The binder, an antibody Fv, covered a patch of β-strands and adjoining loops on a Rhodocyclales pyrimidine/purine nucleoside phosphorylase. This surface mixed aromatic side chains with small polar ones, exposed backbone and an arginine. Nothing was measured: all structures and effects came from a structure prediction model.

Target: MTEKTLIEGVSVAKEANVYFGGKCVSHNLTLADGTRKSVGVVLPATLTFTTASPEVMEIVAGACSVRMGGDAEWRSFEAGQTFKVAGSSSFDIQVVGSPMHYVCHFG

Starting Fv: VH: EVQLVESGGGVVQPGGSLRLSCAASGFTFSLYIMHWVRQAPGKGLEWVSVIFPGGGETYYADSVKGRFSISRDDSKNSLYLQMNSLRTEDTALYYCAKDKPFSPNDPDYDPGEMDVWGQGTTVTVSS VL: QSVLTQPPSASGTPGQRVTISCSGSSSIMDNGGINWYQQLPGTAPKLLIYSNKKRPSGVPDRFSGSKSGTSASLAISGLQSEDEADYYCAAGDRRGIYVFGGGTKLTVL

In silico complex, binder last:
Amino acid sequence: MTEKTLIEGVSVAKEANVYFGGKCVSHNLTLADGTRKSVGVVLPATLTFTTASPEVMEIVAGACSVRMGGDAEWRSFEAGQTFKVAGSSSFDIQVVGSPMHYVCHFG
Amino acid sequence: EVQLVESGGGVVQPGGSLRLSCAASGFTFSLYIMHWVRQAPGKGLEWVSVIFPGGGETYYADSVKGRFSISRDDSKNSLYLQMNSLRTEDTALYYCAKDKPFSPNDPDYDPGEMDVWGQGTTVTVSS
Amino acid sequence: QSVLTQPPSASGTPGQRVTISCSGSSSIMDNGGINWYQQLPGTAPKLLIYSNKKRPSGVPDRFSGSKSGTSASLAISGLQSEDEADYYCAAGDRRGIYVFGGGTKLTVL
């Protein structure tokens, strides 16, 4: 998964999601088997995301620091790494310098 | 318990201004999408405005664009509606309503699930 | 301007099944799920159905929703006198821009 640069055979929603005043932009994907994902970019900013379902965030390019809701500790992630977030939760994400690119997988 | 309490309603002349407030408690206000909805006497519900968390976007019904401004202060768990250039057709009971958390990566993202409402604050615009 | 159309009134007797329709353009009806709100006299609205057919906690299963094409329906089975209220369908887009139907006054005879 992390070794490939392409997600193939998907339907892409044409209208992007534009969030946080343009600091996060994403597109929803539907795979052939009905599985849903999103692909997105976070520009340099510190943002708070909430979750409905459990998520796995795959970092494709760039880097970020992440702090889970309620924690004091920041952890760093770079391309090729993932982090998991429980459903009905939150996390802070910080991107510095250059954009971070991600794939969001749902459990 | 999740609660929303509106205040700041009153009687004002056409062309006047009024600022409504909504005090929120029982949930992490800063993560939630919030709305104003109004109901003129004897009429149905009319959506007025929405605000997203995190310095996010605001949107307005065409009937109030350019006259009303929605804002929030997350440190005070408060939502506001600044109403300028008021008209008699703005007379209504104004509700504050809580939507779902802003979850941009949720593939089923569909805002507008207003599951908690206040009791409303009355605005009367008359000469 | 987007419009959701509901009949202005509906009626039934206790124990019966009543349906309330909601229709709109494909641009409204395809943007997201249809929600339904109940408003008892003198009270704030209550979310009754979301995402076309899902019920919030505490809403009895005799309330059900459905959507087909440009039409949605709220069904109330086992009608009770306390169901006498105004009912609104509603829809929005992912920006949170929202519209309510004109409302249906349900009378329980």

Binder residues are marked HC (heavy chain) or LC (light chain), and unmarked residues are the target's. Numbering is sequential along each chain. The parent in each round was the best design so far.

## Round 1

HC p.Asp108Glu lengthened a CDR-H3 side chain that formed a salt bridge with Arg36. The variant scored below the parent and was dropped. It had no reliable pose, leaving unclear why the same charge on a longer arm suited this parent less.

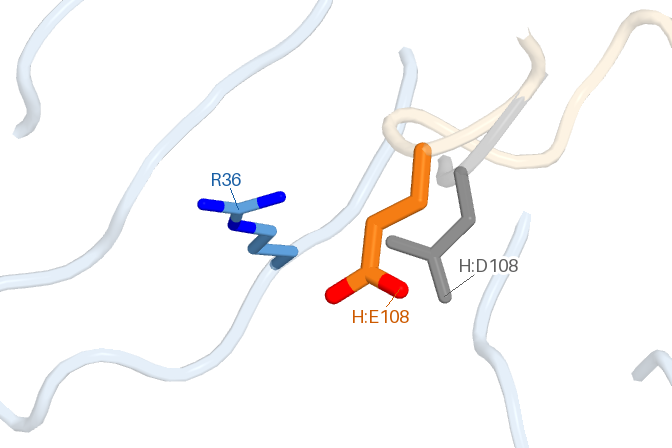
HC p.Asp108Glu near Arg36, with the old side chain gray, the new one orange and target residues blue. Dashes in these pictures mark polar contacts in a single prediction; a bond that most other predictions lack is treated as absent in the text.

## Round 2

HC p.Glu57Asp shortened a CDR-H2 residue that hydrogen-bonded to the Gly21 backbone. It outperformed the parent in silico and was kept. HC Asp57 bonded to the backbone of both Phe20 and Gly21 and rested against Phe20, suggesting that the shorter carboxylate fitted this loop better. Elsewhere, HC Asn105 gained a hydrogen bond to Glu55, while HC Ser103 lost one to Thr50.

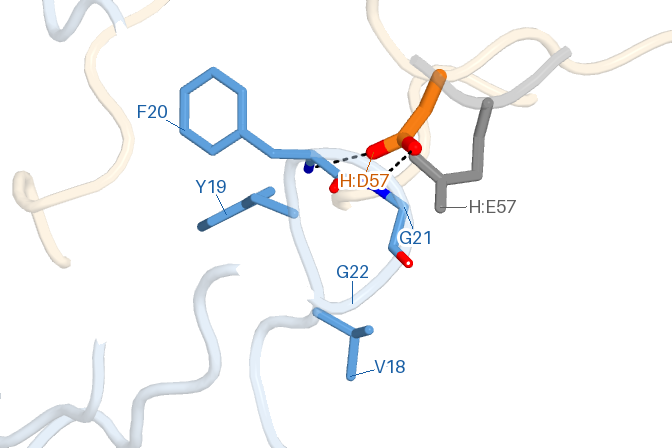
HC p.Glu57Asp beside Tyr19, Phe20 and Gly21.

## Round 3

HC p.Pro104Tyr replaced a CDR-H3 proline lying against Tyr19 and Phe49. Scoring far above the parent, this variant succeeded it. The tyrosine kept both contacts, added Phe20 and made a backbone-to-backbone hydrogen bond with Thr50. Unlike proline, it could donate a backbone hydrogen bond, which may have helped alongside the particular fit of its phenol group.

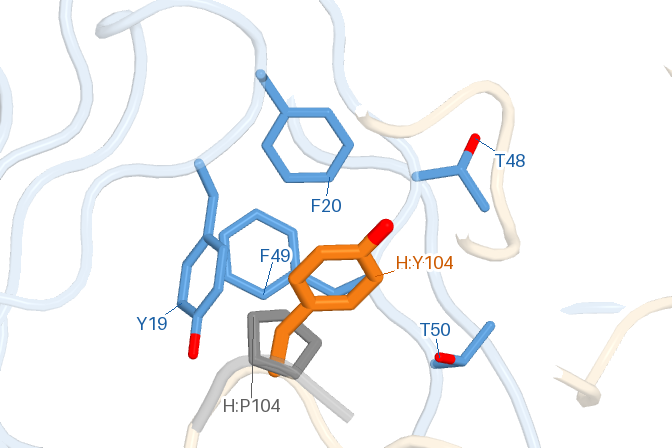
HC p.Pro104Tyr with Tyr19, Phe20, Phe49 and Thr50.

## Round 4

HC p.Asp106Ala removed a CDR-H3 carboxylate that paired with Arg36; the aspartate also touched Phe106. The variant scored level with the parent, which stayed. Alanine retained only the Phe106 contact, so this salt bridge appeared dispensable.

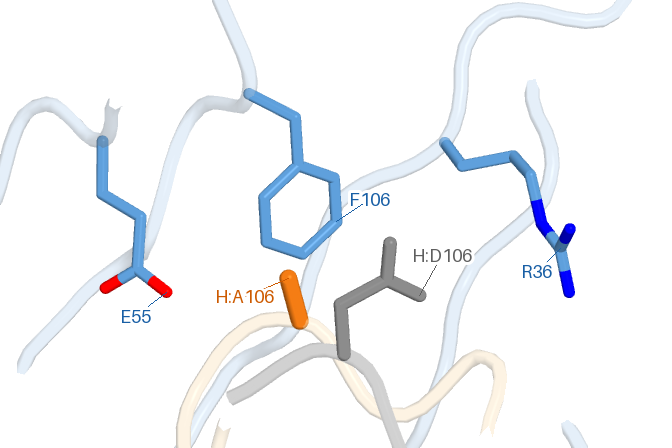
HC p.Asp106Ala near Arg36, Glu55 and Phe106.

## Round 5

HC p.Asn105Asp/p.Pro107Tyr was combined with LC p.Arg94Tyr. In CDR-H3, HC Asn105 had hydrogen-bonded to Ser38, Glu55 and Tyr102 and nestled against Phe49, Tyr102, Cys104 and Phe106, while HC Pro107 touched Asn28. LC Arg94, in CDR-L3, had no consistent contact in this parent.

The combination underperformed badly in silico and was discarded. No dependable pose emerged. A negative charge among hydrophobic residues and beside Glu55 was a plausible cause, but this round could not separate the substitutions.

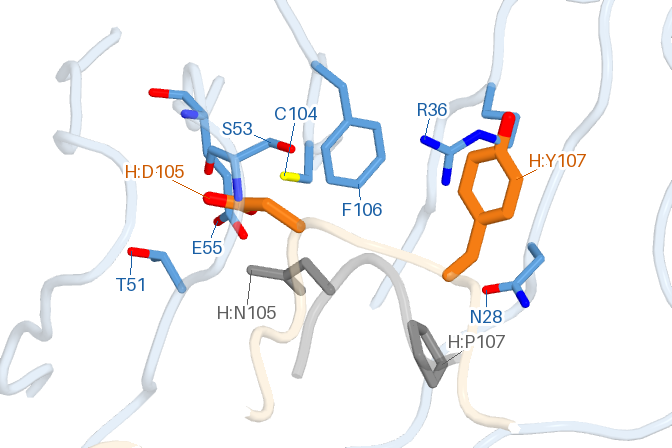
HC p.Asn105Asp/p.Pro107Tyr, laid onto the parent's pose, near Asn28, Glu55, Cys104 and Phe106.

## Round 6

LC p.Arg94Ile put a branched hydrophobe in place of that unengaged arginine. The variant scored on a par with the parent and was not adopted. Isoleucine reached Glu15, but nonpolar contact with a charged loop residue probably offered little.

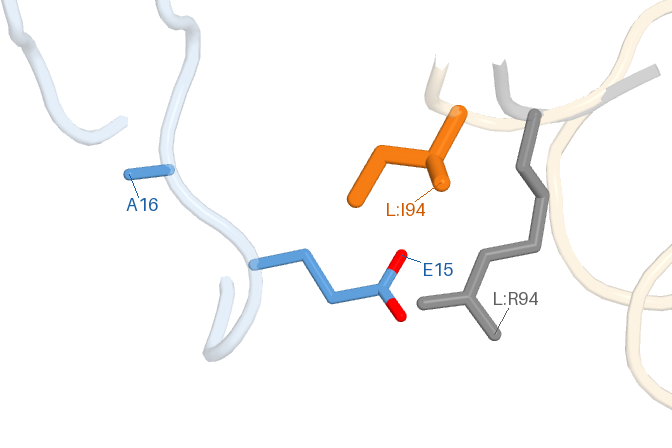
LC p.Arg94Ile near Glu15 and Ala16.

## Round 7

HC p.Pro53Thr/p.Gly55Ala/p.Asp57Pro reworked CDR-H2. HC Pro53 had rested on Thr50, HC Gly55 had grazed Phe20, and HC Asp57 had touched Tyr19 and Phe20 while bonding to the Phe20 and Gly21 backbone.

The variant fell far below the parent and was rejected. HC Thr53 hydrogen-bonded to Thr50, but the alanine and new proline made no lasting contact, and HC Tyr104 lost its backbone bond to Thr50. Losing the aspartate's bonds may have mattered, though no substitution was isolated.

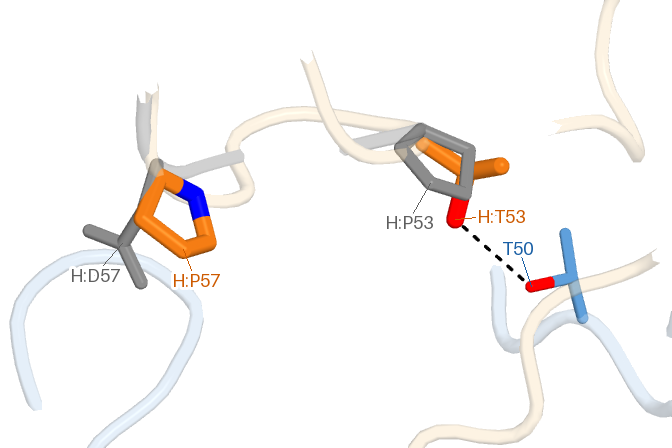
HC p.Pro53Thr/p.Asp57Pro near Thr50, with the old binder laid onto the new pose.

## Round 8

LC p.Arg94Gln tried a neutral polar side chain where arginine had no stable partner. Variant and parent scored alike, so the parent remained. Glutamine only brushed Glu15, apparently too lightly to matter.

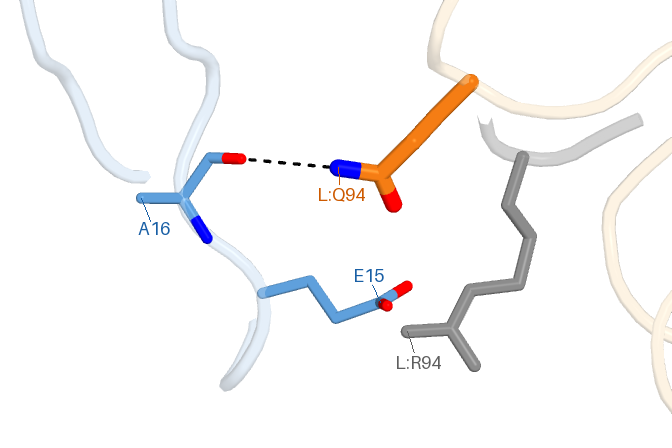
LC p.Arg94Gln near Glu15 and Ala16.

## Round 9

HC p.Pro53Met changed the CDR-H2 proline resting on Thr50. It underperformed in silico and was set aside. Methionine still touched Thr50, but HC Leu31 shifted from Ser88 and Ser89 to Ser90, and the backbone bond between HC Tyr104 and Thr50 disappeared. The long side chain may have nudged the neighbouring loops out of place.

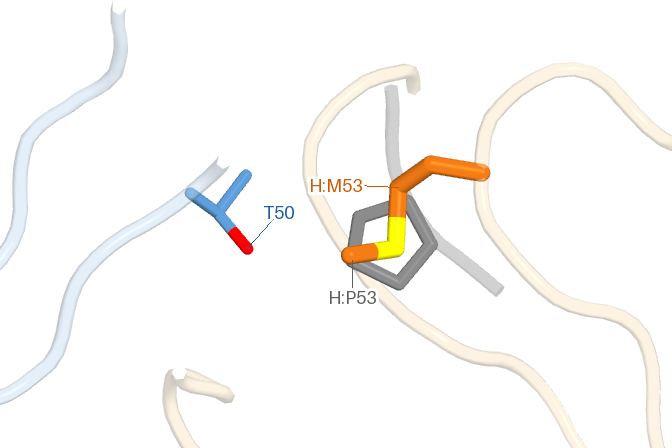
HC p.Pro53Met beside Thr50.

## Round 10

HC p.Gly56Leu added bulk at a CDR-H2 glycine that skimmed Phe20. The result scored far below the parent and was dropped. Leucine did pack against Phe20, but HC Leu31 lost Ser88 and HC Asn105 lost Phe49. The loop probably needed glycine's small size or backbone freedom.

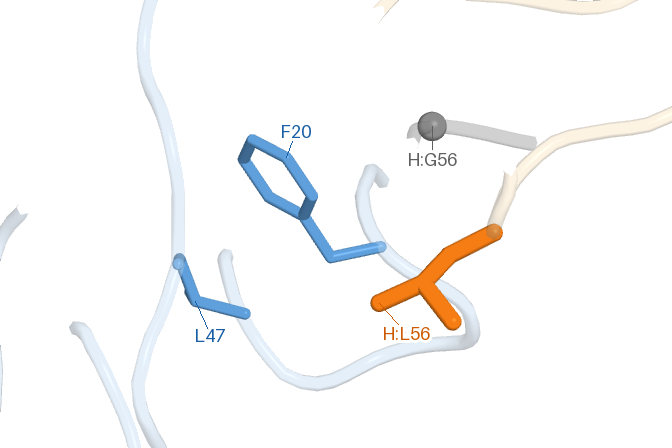
HC p.Gly56Leu near Phe20 and Leu47.

## Round 11

HC p.Gly54Leu enlarged another CDR-H2 glycine, one in faint contact with Phe20 and Thr48. The parent outperformed it by a wide margin in silico and was retained. The variant could not be placed with confidence, so crowding or loop strain remained conjecture.

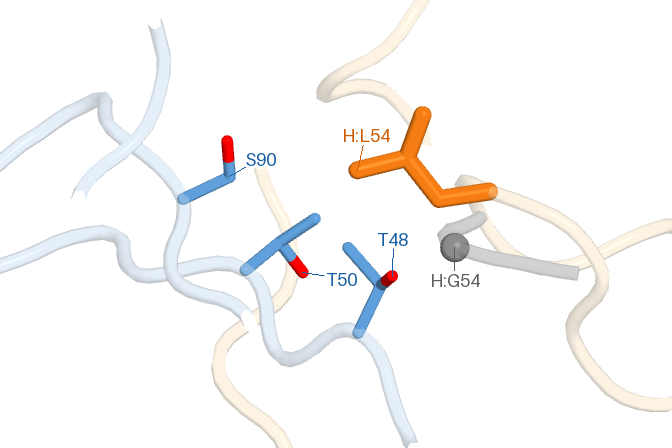
HC p.Gly54Leu near Thr48, Thr50 and Ser90.

## Round 12

HC p.Tyr104Phe removed the hydroxyl from the residue that lay against Tyr19, Phe20 and Phe49 and bonded to the Thr50 backbone. This variant scored far below the parent and was not kept. Phenylalanine preserved all those contacts and also packed against Thr50, although HC Asn105 lost Phe49. The contacts did not explain so large a drop, but an aromatic ring alone was evidently insufficient.

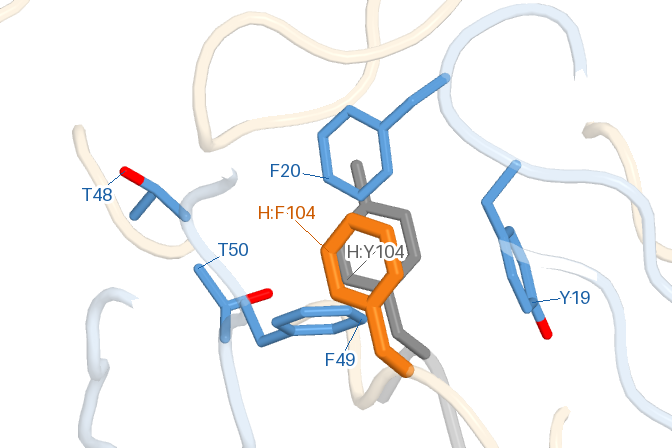
HC p.Tyr104Phe with Tyr19, Phe20, Phe49 and Thr50.

## Round 13

LC p.Arg94Tyr, this time alone, replaced the arginine that lacked a consistent contact. It roughly matched the parent in silico and was not carried forward. Tyrosine merely grazed Glu15. Its neutrality pointed to one or both HC substitutions as the cause of the drop in round 5.

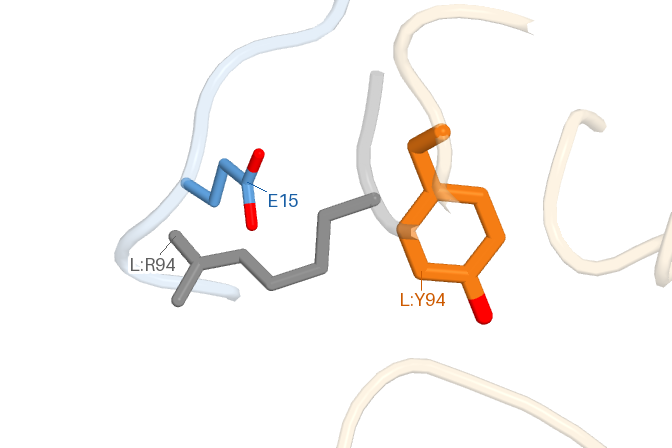
LC p.Arg94Tyr near Glu15.

## Round 14

HC p.Asp57Tyr swapped out the aspartate that touched Tyr19 and Phe20 and bonded to the Phe20 and Gly21 backbone. It underperformed heavily in silico, leaving the parent in place. Tyrosine kept only the Phe20 hydrogen bond, and HC Tyr104 lost its backbone bond to Thr50. A bulky ring seemed a poor replacement for a compact carboxylate against this loop.

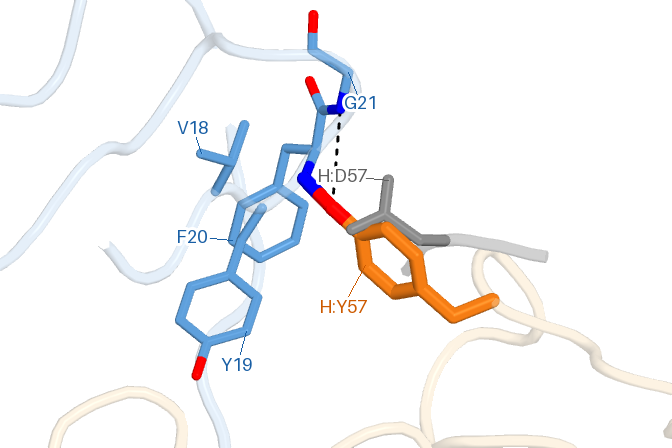
HC p.Asp57Tyr beside Tyr19, Phe20 and Gly21.

## Round 15

HC p.Pro101Ile altered a CDR-H3 proline with no persistent target contact in this parent. The variant scored above the parent and took its place. Isoleucine packed against Ala52 and Ser88, probably filling space beside these small loop residues, although HC Ser103 lost a hydrogen bond to Glu55.

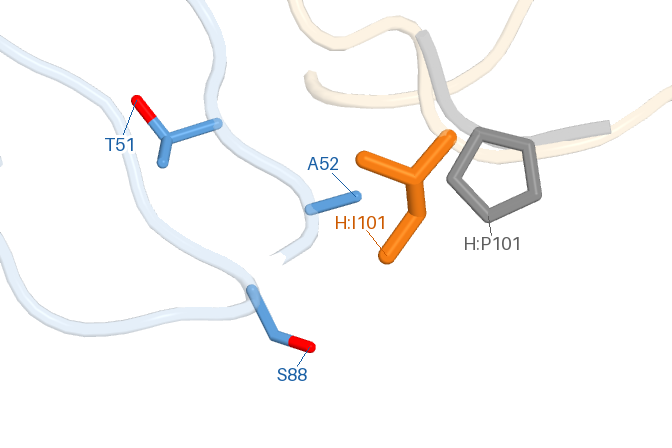
HC p.Pro101Ile with Thr51, Ala52 and Ser88.

## Round 16

HC p.Pro53Thr/p.Asp108Glu was combined with LC p.Asn31Arg. HC Pro53 had rested on Thr50, HC Asp108 had packed and ion-paired with Arg36, and LC Asn31, in CDR-L1, had no regular contact.

Together they outperformed the parent in silico and were kept. HC Thr53 added a hydrogen bond to its Thr50 packing, HC Glu108 maintained both Arg36 interactions, and LC Arg31 formed a salt bridge with Glu15. The new polar pairings may have helped, but credit could not be divided, and HC p.Asp108Glu alone had scored below the starting design.

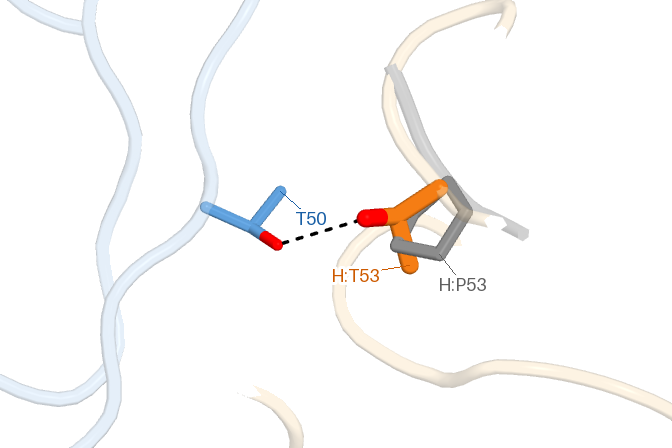
HC p.Pro53Thr beside Thr50.

## The resulting design

The round 16 variant was the best overall, scoring far above the start with a confidently predicted interface. It carried HC p.Pro53Thr/p.Glu57Asp/p.Pro101Ile/p.Pro104Tyr/p.Asp108Glu and LC p.Asn31Arg.

Final Fv: VH: EVQLVESGGGVVQPGGSLRLSCAASGFTFSLYIMHWVRQAPGKGLEWVSVIFTGGGDTYYADSVKGRFSISRDDSKNSLYLQMNSLRTEDTALYYCAKDKIFSYNDPEYDPGEMDVWGQGTTVTVSS VL: QSVLTQPPSASGTPGQRVTISCSGSSSIMDRGGINWYQQLPGTAPKLLIYSNKKRPSGVPDRFSGSKSGTSASLAISGLQSEDEADYYCAAGDRRGIYVFGGGTKLTVL

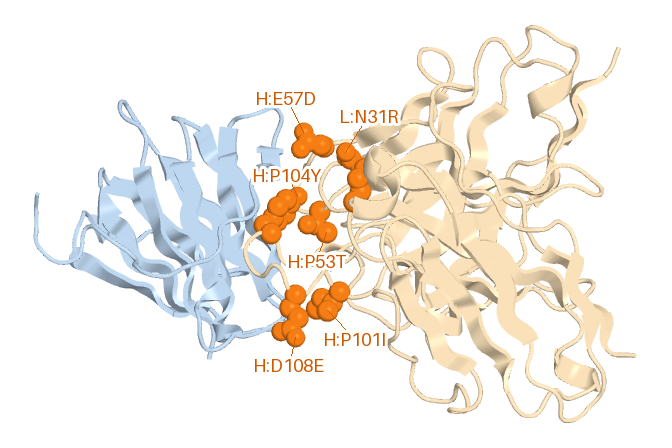
The final complex, with the target pale blue, the binder pale orange and side chains differing from the start as orange spheres.

## What the predictions favored

The predictions favored tyrosine at HC 104 against Tyr19, Phe20 and Phe49, aspartate at HC 57 for the Phe20 and Gly21 backbone, and isoleucine at HC 101 beside Ala52 and Ser88. Neutral HC Asn105 sat centrally against Phe49, Tyr102 and Cys104, though it was never varied alone. Threonine at HC 53 for Thr50, glutamate at HC 108 for Arg36 and arginine at LC 31 for Glu15 were supported only as a set.

HC 106 tolerated alanine, and LC 94 was indifferent to the replacements tried. The predictions argued against leucine at the HC 54 and HC 56 glycines, methionine at HC 53, tyrosine at HC 57, phenylalanine at HC 104, and probably the pairing of HC Asp105 with HC Tyr107.